Designing a minibinder against the Tol-pal system-associated acyl-CoA thioesterase

The surface covered by this binder is a patch of beta strands, flanked by loops and a short stretch of helix, on the Tol-pal system-associated acyl-CoA thioesterase from Pseudomonadota. It mixes small polar and nonpolar side chains with several arginines and lysines.

Target sequence: MTEYRLPLRVYIEDTDAGGIVYYVNYLKYFERARTELIRALGIDKTAVMDDGSVFVVTSASIDYEAPARLDDQLEAIATVVRSGAAMIEFDQAVMRADEVLARGTVKVALTNGATGRPKRMPKTLRERLTGQR

Starting minibinder, 94 residues: MTLLEILEELAKEFGNDFSKALSNFPNYMETPDGIAYLVGTLSKNNYDIFVYQDKNGDYILEYVTSEDIDEEEAKELKKILKKLKKLLKKLKKQ

All structures and outcomes here come from computational prediction, and none has been confirmed by experiment. Each candidate makes swaps in the binder, starting from the best design so far, and is compared with that design.

What does Tyr28Asn + Tyr52Met do? The pair is predicted to be tolerated, with no clear gain, so the starting design stays. Binder Tyr52 rests against target Pro118, whereas methionine finds no lasting contact. Position 28 only grazes the target with either side chain. Binder Leu22 meanwhile picks up target Ser59, and the ring at 52 appears dispensable.

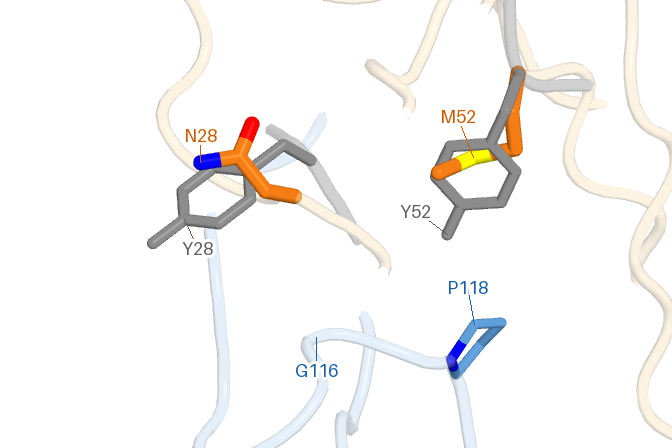
Tyr28Asn + Tyr52Met near target Gly116 and Pro118, with old side chains gray, new ones orange and target residues blue. The close-ups each come from a single predicted structure, whose polar contacts are dashed; the text follows the consensus of the predictions, so the two can differ.

How does Asp48Ile + Ser66Glu fare? It is strongly disfavored by the calculation. Binder Asp48 normally hydrogen-bonds to the backbone of target Ala85, Ala86 and Met87, while binder Ser66 lies against target Ala85 and Arg126. An isoleucine side chain cannot make those bonds, a plausible cause, but the altered binder cannot be placed reliably and its new contacts are unknown.

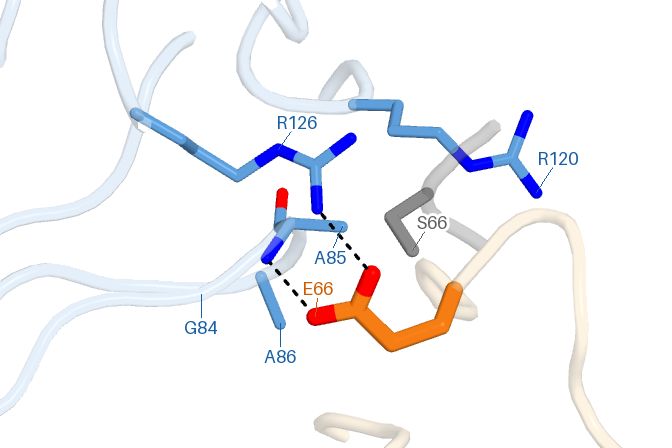
Ser66Glu with target Gly84, Ala85, Ala86, Arg120 and Arg126.

What follows from Glu30Gly + Glu62Arg? The candidate is level by the score and is not kept. Glycine preserves the main-chain hydrogen bond from binder position 30 to target Thr115. At 62, a salt bridge with target Arg117 gives way to neighboring positive charges, though contact with target Pro118 survives. New contacts from binder Ser19 and Leu22 may offset the cost.

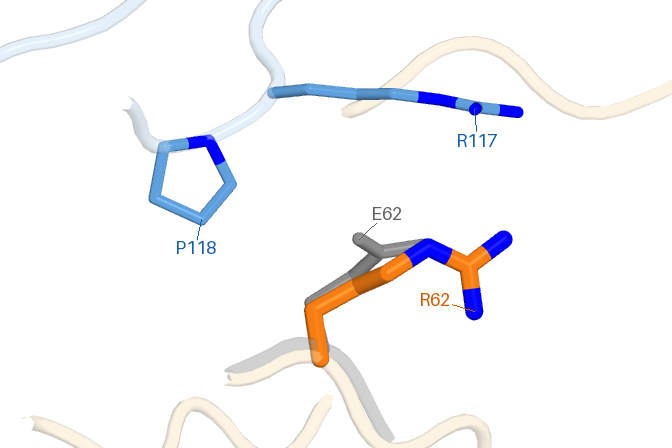
Glu62Arg beside target Arg117 and Pro118.

What is the effect of Met29Val + Glu30Leu? It outperforms the starting design in silico and becomes the best design so far. Valine sits against target Gly116 and Arg117 as methionine does. Leucine keeps the main-chain bond to target Thr115 and adds packing against it, which may suit threonine's methyl group. Binder Ser19 also gains target Lys107, and binder Leu22 gains target Val57 and Thr58, so the benefit may have several sources.

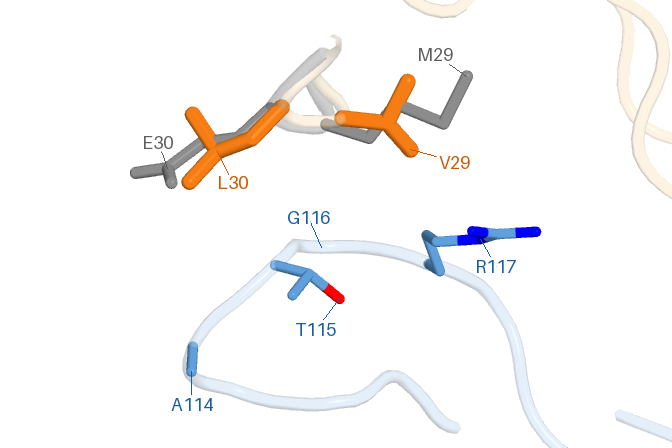
Met29Val + Glu30Leu along target Ala114, Thr115, Gly116 and Arg117.

How does Asn27Phe + Glu67Asn compare? It is inferior by the score. Phenylalanine extends the contact at binder position 27 from target Val56 to Thr58 as well, and Asn67 hydrogen-bonds to target Arg120 where glutamate lay against it. Extra bulk in the binder loop or the loss of negative charge near an arginine could be responsible.

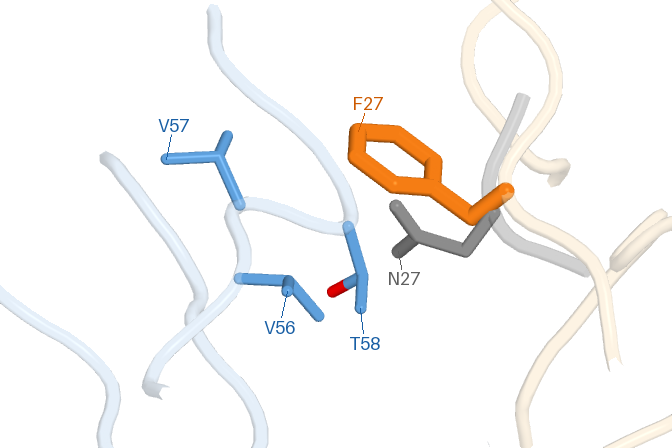
Asn27Phe beside target Val56, Val57 and Thr58.

What happens with Ser19Gln + Thr65Phe? This candidate underperforms in silico. Glutamine touches target Ser59 and Lys107 but lacks serine's hydrogen bond to the lysine, and the salt bridge from binder Asp17 to that lysine also disappears. Binder Phe65 retains the backbone bond to target Arg120. The visible losses center on Lys107, although either swap could contribute.

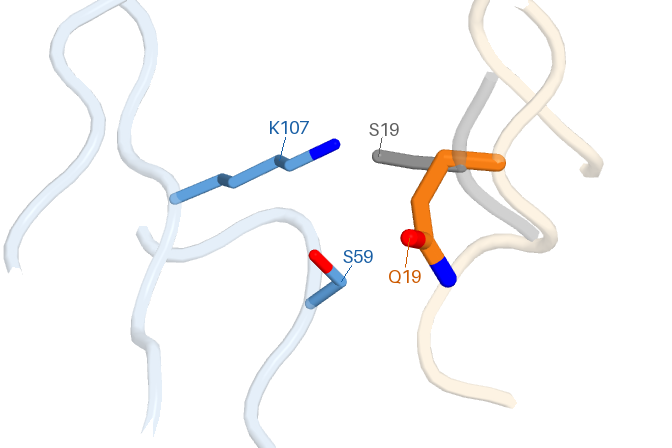
Ser19Gln with target Ser59 and Lys107.

Where does Asn27Phe + Leu30His lead? It is predicted to be severely damaging. The ring spreads from target Val56 across Thr58, Ala109 and Thr111, while histidine gives up target Thr115 for a backbone bond to Arg117. Binder Leu22 also loses its main-chain bond to target Thr58. The broader reach of phenylalanine seems to come with a disturbed fit nearby.

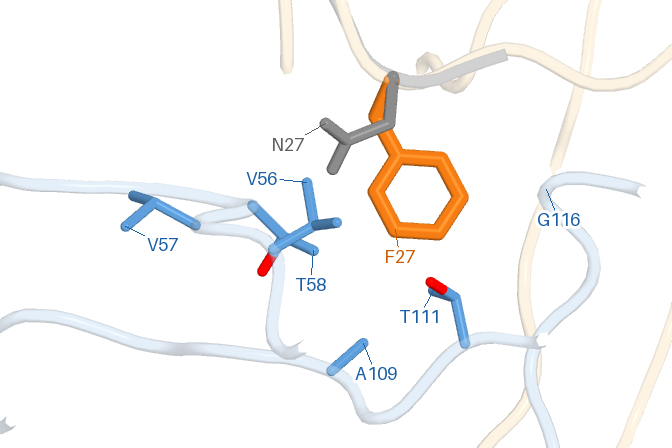
Asn27Phe among target Val56, Val57, Thr58, Ala109, Thr111 and Gly116.

What comes of Asn27Ala + Glu67Asp? The calculation favors it, and both swaps join Val29 and Leu30 in the best design so far. Alanine only brushes target Val56, where asparagine made firmer contact. Aspartate stays against target Arg120 and adds a salt bridge, perhaps because its shorter side chain positions the charge better. Neither swap is tested alone, so the credit cannot be divided.

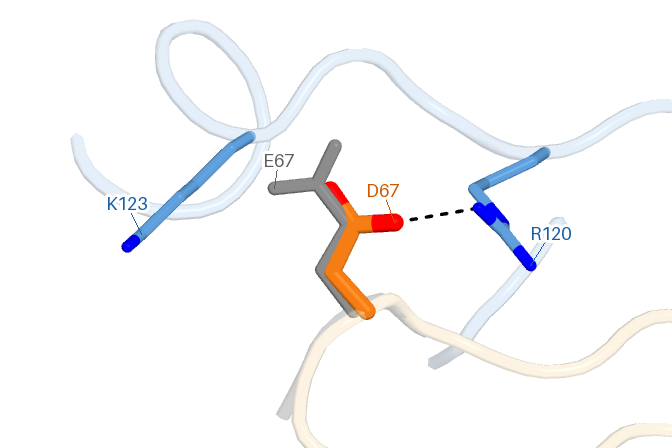
Glu67Asp near target Arg120 and Lys123.

What does Leu30Glu + Gln53Arg change? The result is far inferior by the score. Glutamate holds the main-chain bond to target Thr115 but loses leucine's packing, and binder Asp17 parts from target Lys107. Binder position 53 has no persistent target contact before or after. This supports a role for Leu30, though an indirect effect of the added arginine remains possible.

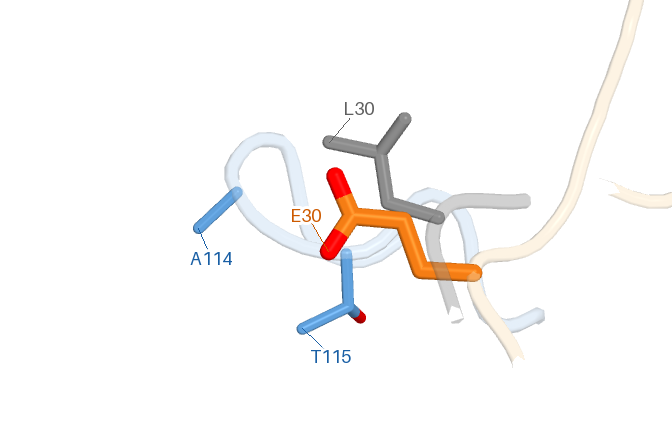
Leu30Glu beside target Ala114 and Thr115.

How does Lys20Met + Tyr28Phe perform? It is disfavored by the calculation. Binder position 20, previously at the fringe of the interface, now bonds through its backbone to target Lys107, while binder Asp17 loses its salt bridge to that lysine. Position 28 remains marginal. The rearrangement around the lysine may be a poor exchange.

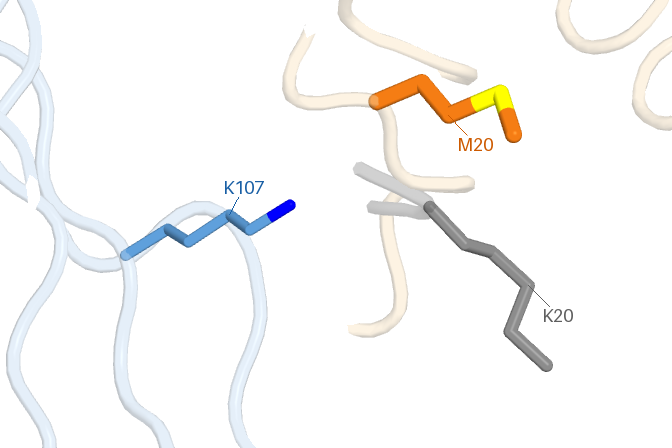
Lys20Met near target Lys107, with the old binder overlaid on the new pose.

What results from Ala21Asn + Asp48Val? The pair underperforms badly in silico. Valine still touches target Met87 but cannot reproduce aspartate's hydrogen bonds to the backbone of that loop. Binder position 21 stays peripheral, yet its neighbor Leu22 loses its hold on target Val57, Thr58 and Ser59. As with isoleucine, a nonpolar side chain at 48 seems ill suited to a site offering backbone amides.

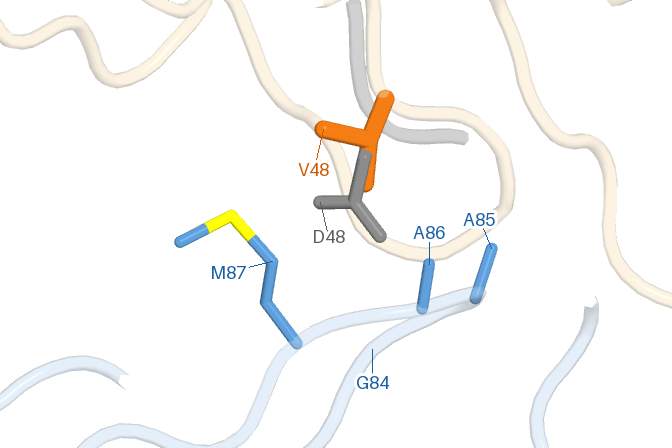
Asp48Val against target Gly84, Ala85, Ala86 and Met87.

What about Leu22Asp + Asn45Asp? It is predicted to be tolerated, leaving the best design so far unchanged. Binder Asp22 sheds leucine's packing against target Val57, Ser59 and Ala60 but keeps the main-chain bond to Thr58. Binder position 45 loses its backbone bond to target Arg126, while binder Asp68 gains a possibly compensating salt bridge to target Lys123.

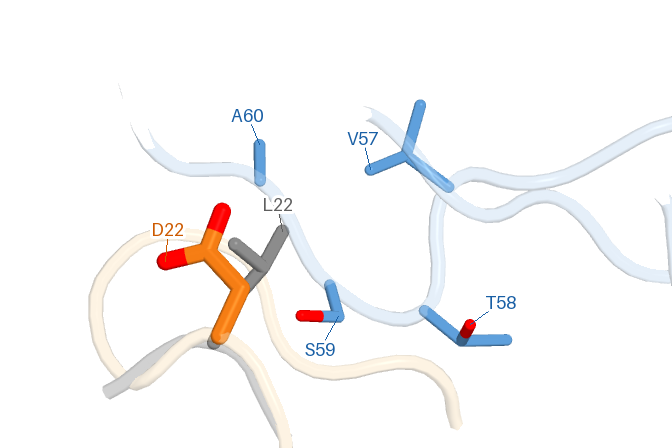
Leu22Asp along target Val57, Thr58, Ser59 and Ala60.

How does Asn45Asp + Asp68Glu turn out? The calculation strongly disfavors it. Both binder positions keep their links to target Arg126, a backbone bond from 45 and a salt bridge from 68, so the local contacts do not explain the drop. The visible loss is at binder Leu22, which lets go of target Val57 and Ala60 and of its bond to Thr58.

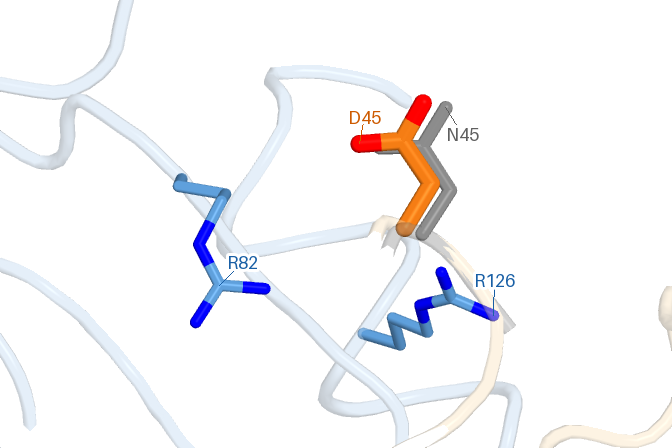
Asn45Asp with target Arg82 and Arg126.

What does Val29Lys + Asn46Met bring? It is predicted to be highly damaging. Lysine preserves valine's contacts but puts a positive charge beside target Arg117, and methionine forfeits asparagine's hydrogen bond to target Arg126. Binder Leu22 again loses its bond to target Thr58. Repulsion and lost hydrogen bonding are both reasonable explanations.

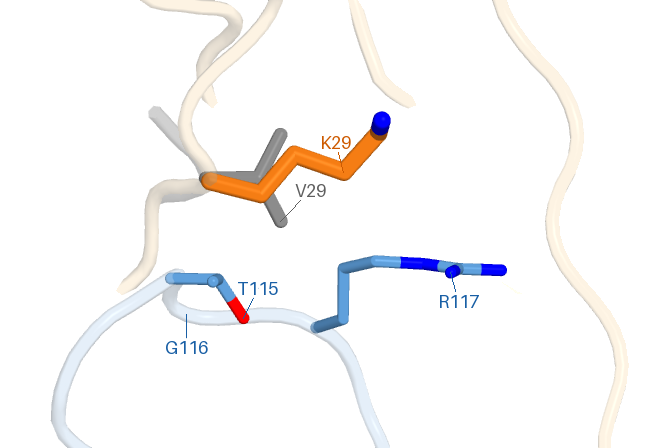
Val29Lys beside target Thr115, Gly116 and Arg117.

How is Leu22Thr + Tyr47His judged? It performs about equally in silico and is not carried forward. Threonine loses target Val57 but retains Ser59, Ala60 and the main-chain bond to Thr58. Either ring at binder position 47 only skims target Ala85. Together with Leu22Asp, this suggests that backbone placement at 22 matters more than side-chain identity.

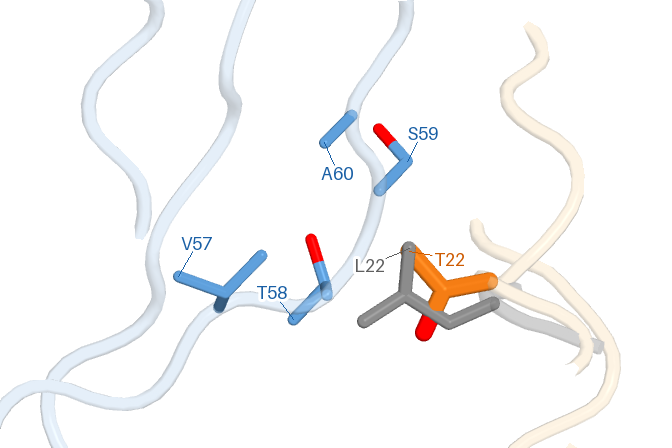
Leu22Thr with target Val57, Thr58, Ser59 and Ala60.

What is the outcome of Leu38Gln + Asn45Asp? By the score, it is markedly inferior. Glutamine touches target Thr58 as leucine does, and binder position 45 keeps its backbone bond to target Arg126. However, binder Leu22 loses target Val57, Thr58 and Ser59, and binder Phe25 takes up the latter two. A polar residue at 38 may unsettle this region, though Asp45 could share the blame.

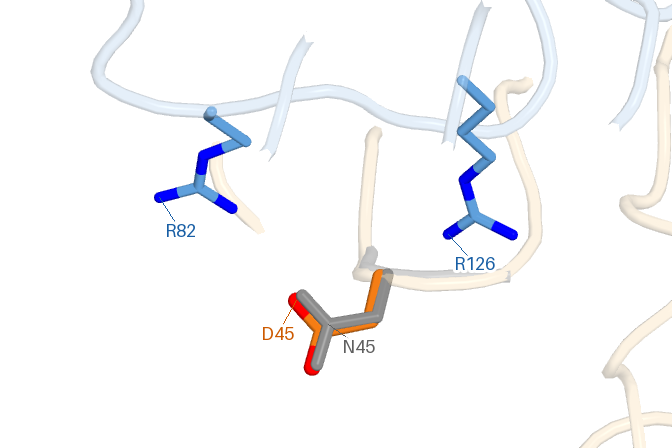
Asn45Asp near target Arg82 and Arg126.

Where does Asn45Ala + Phe50Tyr stand? It underperforms by a wide margin in silico. Tyrosine keeps target Ala109 and Pro118 but loses Ala86 and Met87, and binder Thr41 and Asp48 also stop packing against that methionine. Binder positions 45 and 66 lose their hydrogen bonds to target Arg126. The added hydroxyl may fit the nonpolar patch poorly, but its effect is not isolated.

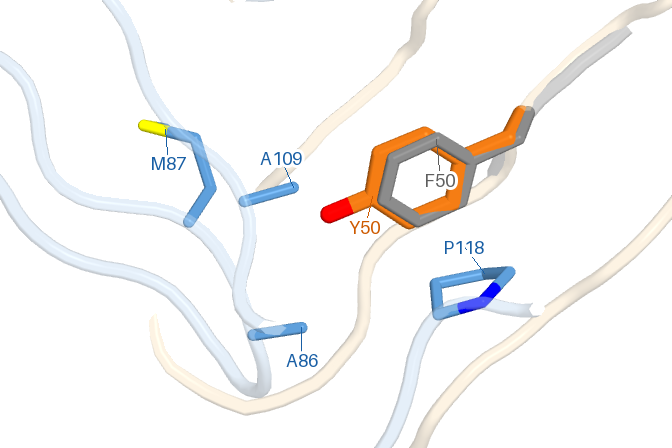
Phe50Tyr among target Ala86, Met87, Ala109 and Pro118.

What happens on making Tyr28Leu + Thr65Gln? The candidate is heavily disfavored by the calculation. Glutamine keeps the backbone bond to target Arg120 but lacks threonine's side-chain bond, while binder position 28 still makes only glancing contact. These changes look small for such a drop, and the loss of the bond between binder Leu22 and target Thr58 may matter more.

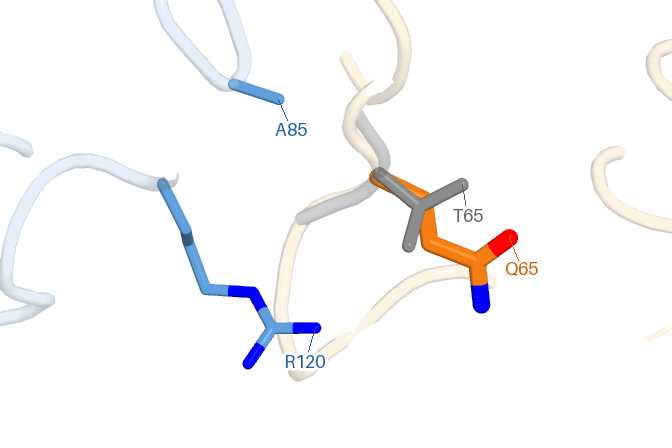
Thr65Gln beside target Ala85 and Arg120.

How does Thr65Val + Asp67Glu measure up? It is predicted to be tolerated, without displacing the best design so far. Valine loses threonine's hydrogen bonds to target Arg120, and glutamate touches that arginine without aspartate's salt bridge. A new bridge from binder Asp68 to target Lys123 may compensate. The result cautions against crediting the earlier gain to Asp67 alone.

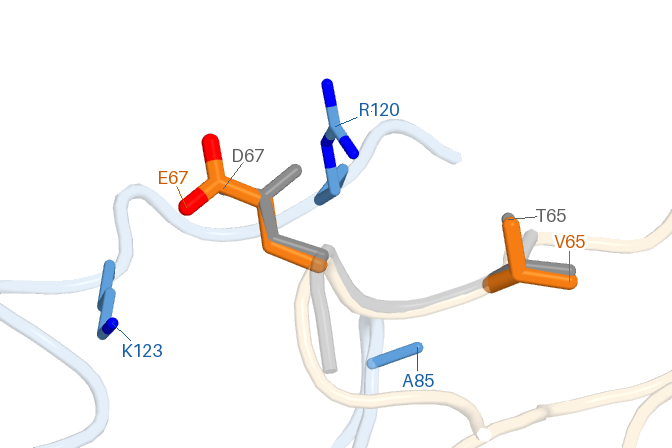
Thr65Val + Asp67Glu with target Ala85, Arg120 and Lys123.

The best design overall carries Asn27Ala + Met29Val + Glu30Leu + Glu67Asp. It is far superior to the starting design by the score, and its interface is predicted with confidence.

Final sequence: MTLLEILEELAKEFGNDFSKALSNFPAYVLTPDGIAYLVGTLSKNNYDIFVYQDKNGDYILEYVTSDDIDEEEAKELKKILKKLKKLLKKLKKQ

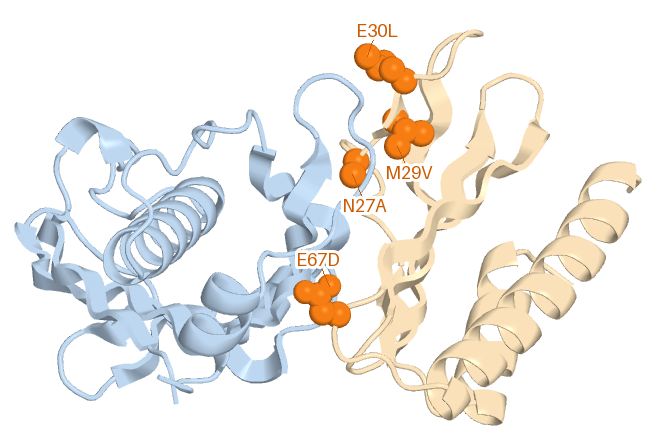
The whole final complex, with the target pale blue, the binder pale orange and side chains that differ from the start as orange spheres.

The predictions favor a binder that pairs with this target's backbone and covers its small nonpolar patches. Binder Asp48 bonds to the backbone of target Ala85 through Met87, and binder Phe50 covers target Ala86, Met87, Ala109 and Pro118, supported by binder Thr41 and Val64. The main chain at binder position 22 should meet target Thr58: leucine, threonine and aspartate can all maintain that bond, and every candidate that loses it is strongly disfavored. The preferred combination nearby is a small alanine at 27, with nonpolar valine and leucine at 29 and 30 against target Thr115 through Arg117.

Around the target's basic residues, the predictions favor acids and compact hydrogen-bonding side chains. Binder Asp17 and Ser19 serve target Lys107, binder Asn46, Ser66 and Asp68 serve target Arg126, and binder Thr65 and Asp67 serve target Arg120, with some latitude for valine and glutamate in that last pair. Because the swaps come in pairs, the cautions are inferences. In the binder, they argue against nonpolar residues at 48, tyrosine at 50, phenylalanine at 27, lysine at 29, glutamine at 38 and large side chains at 65.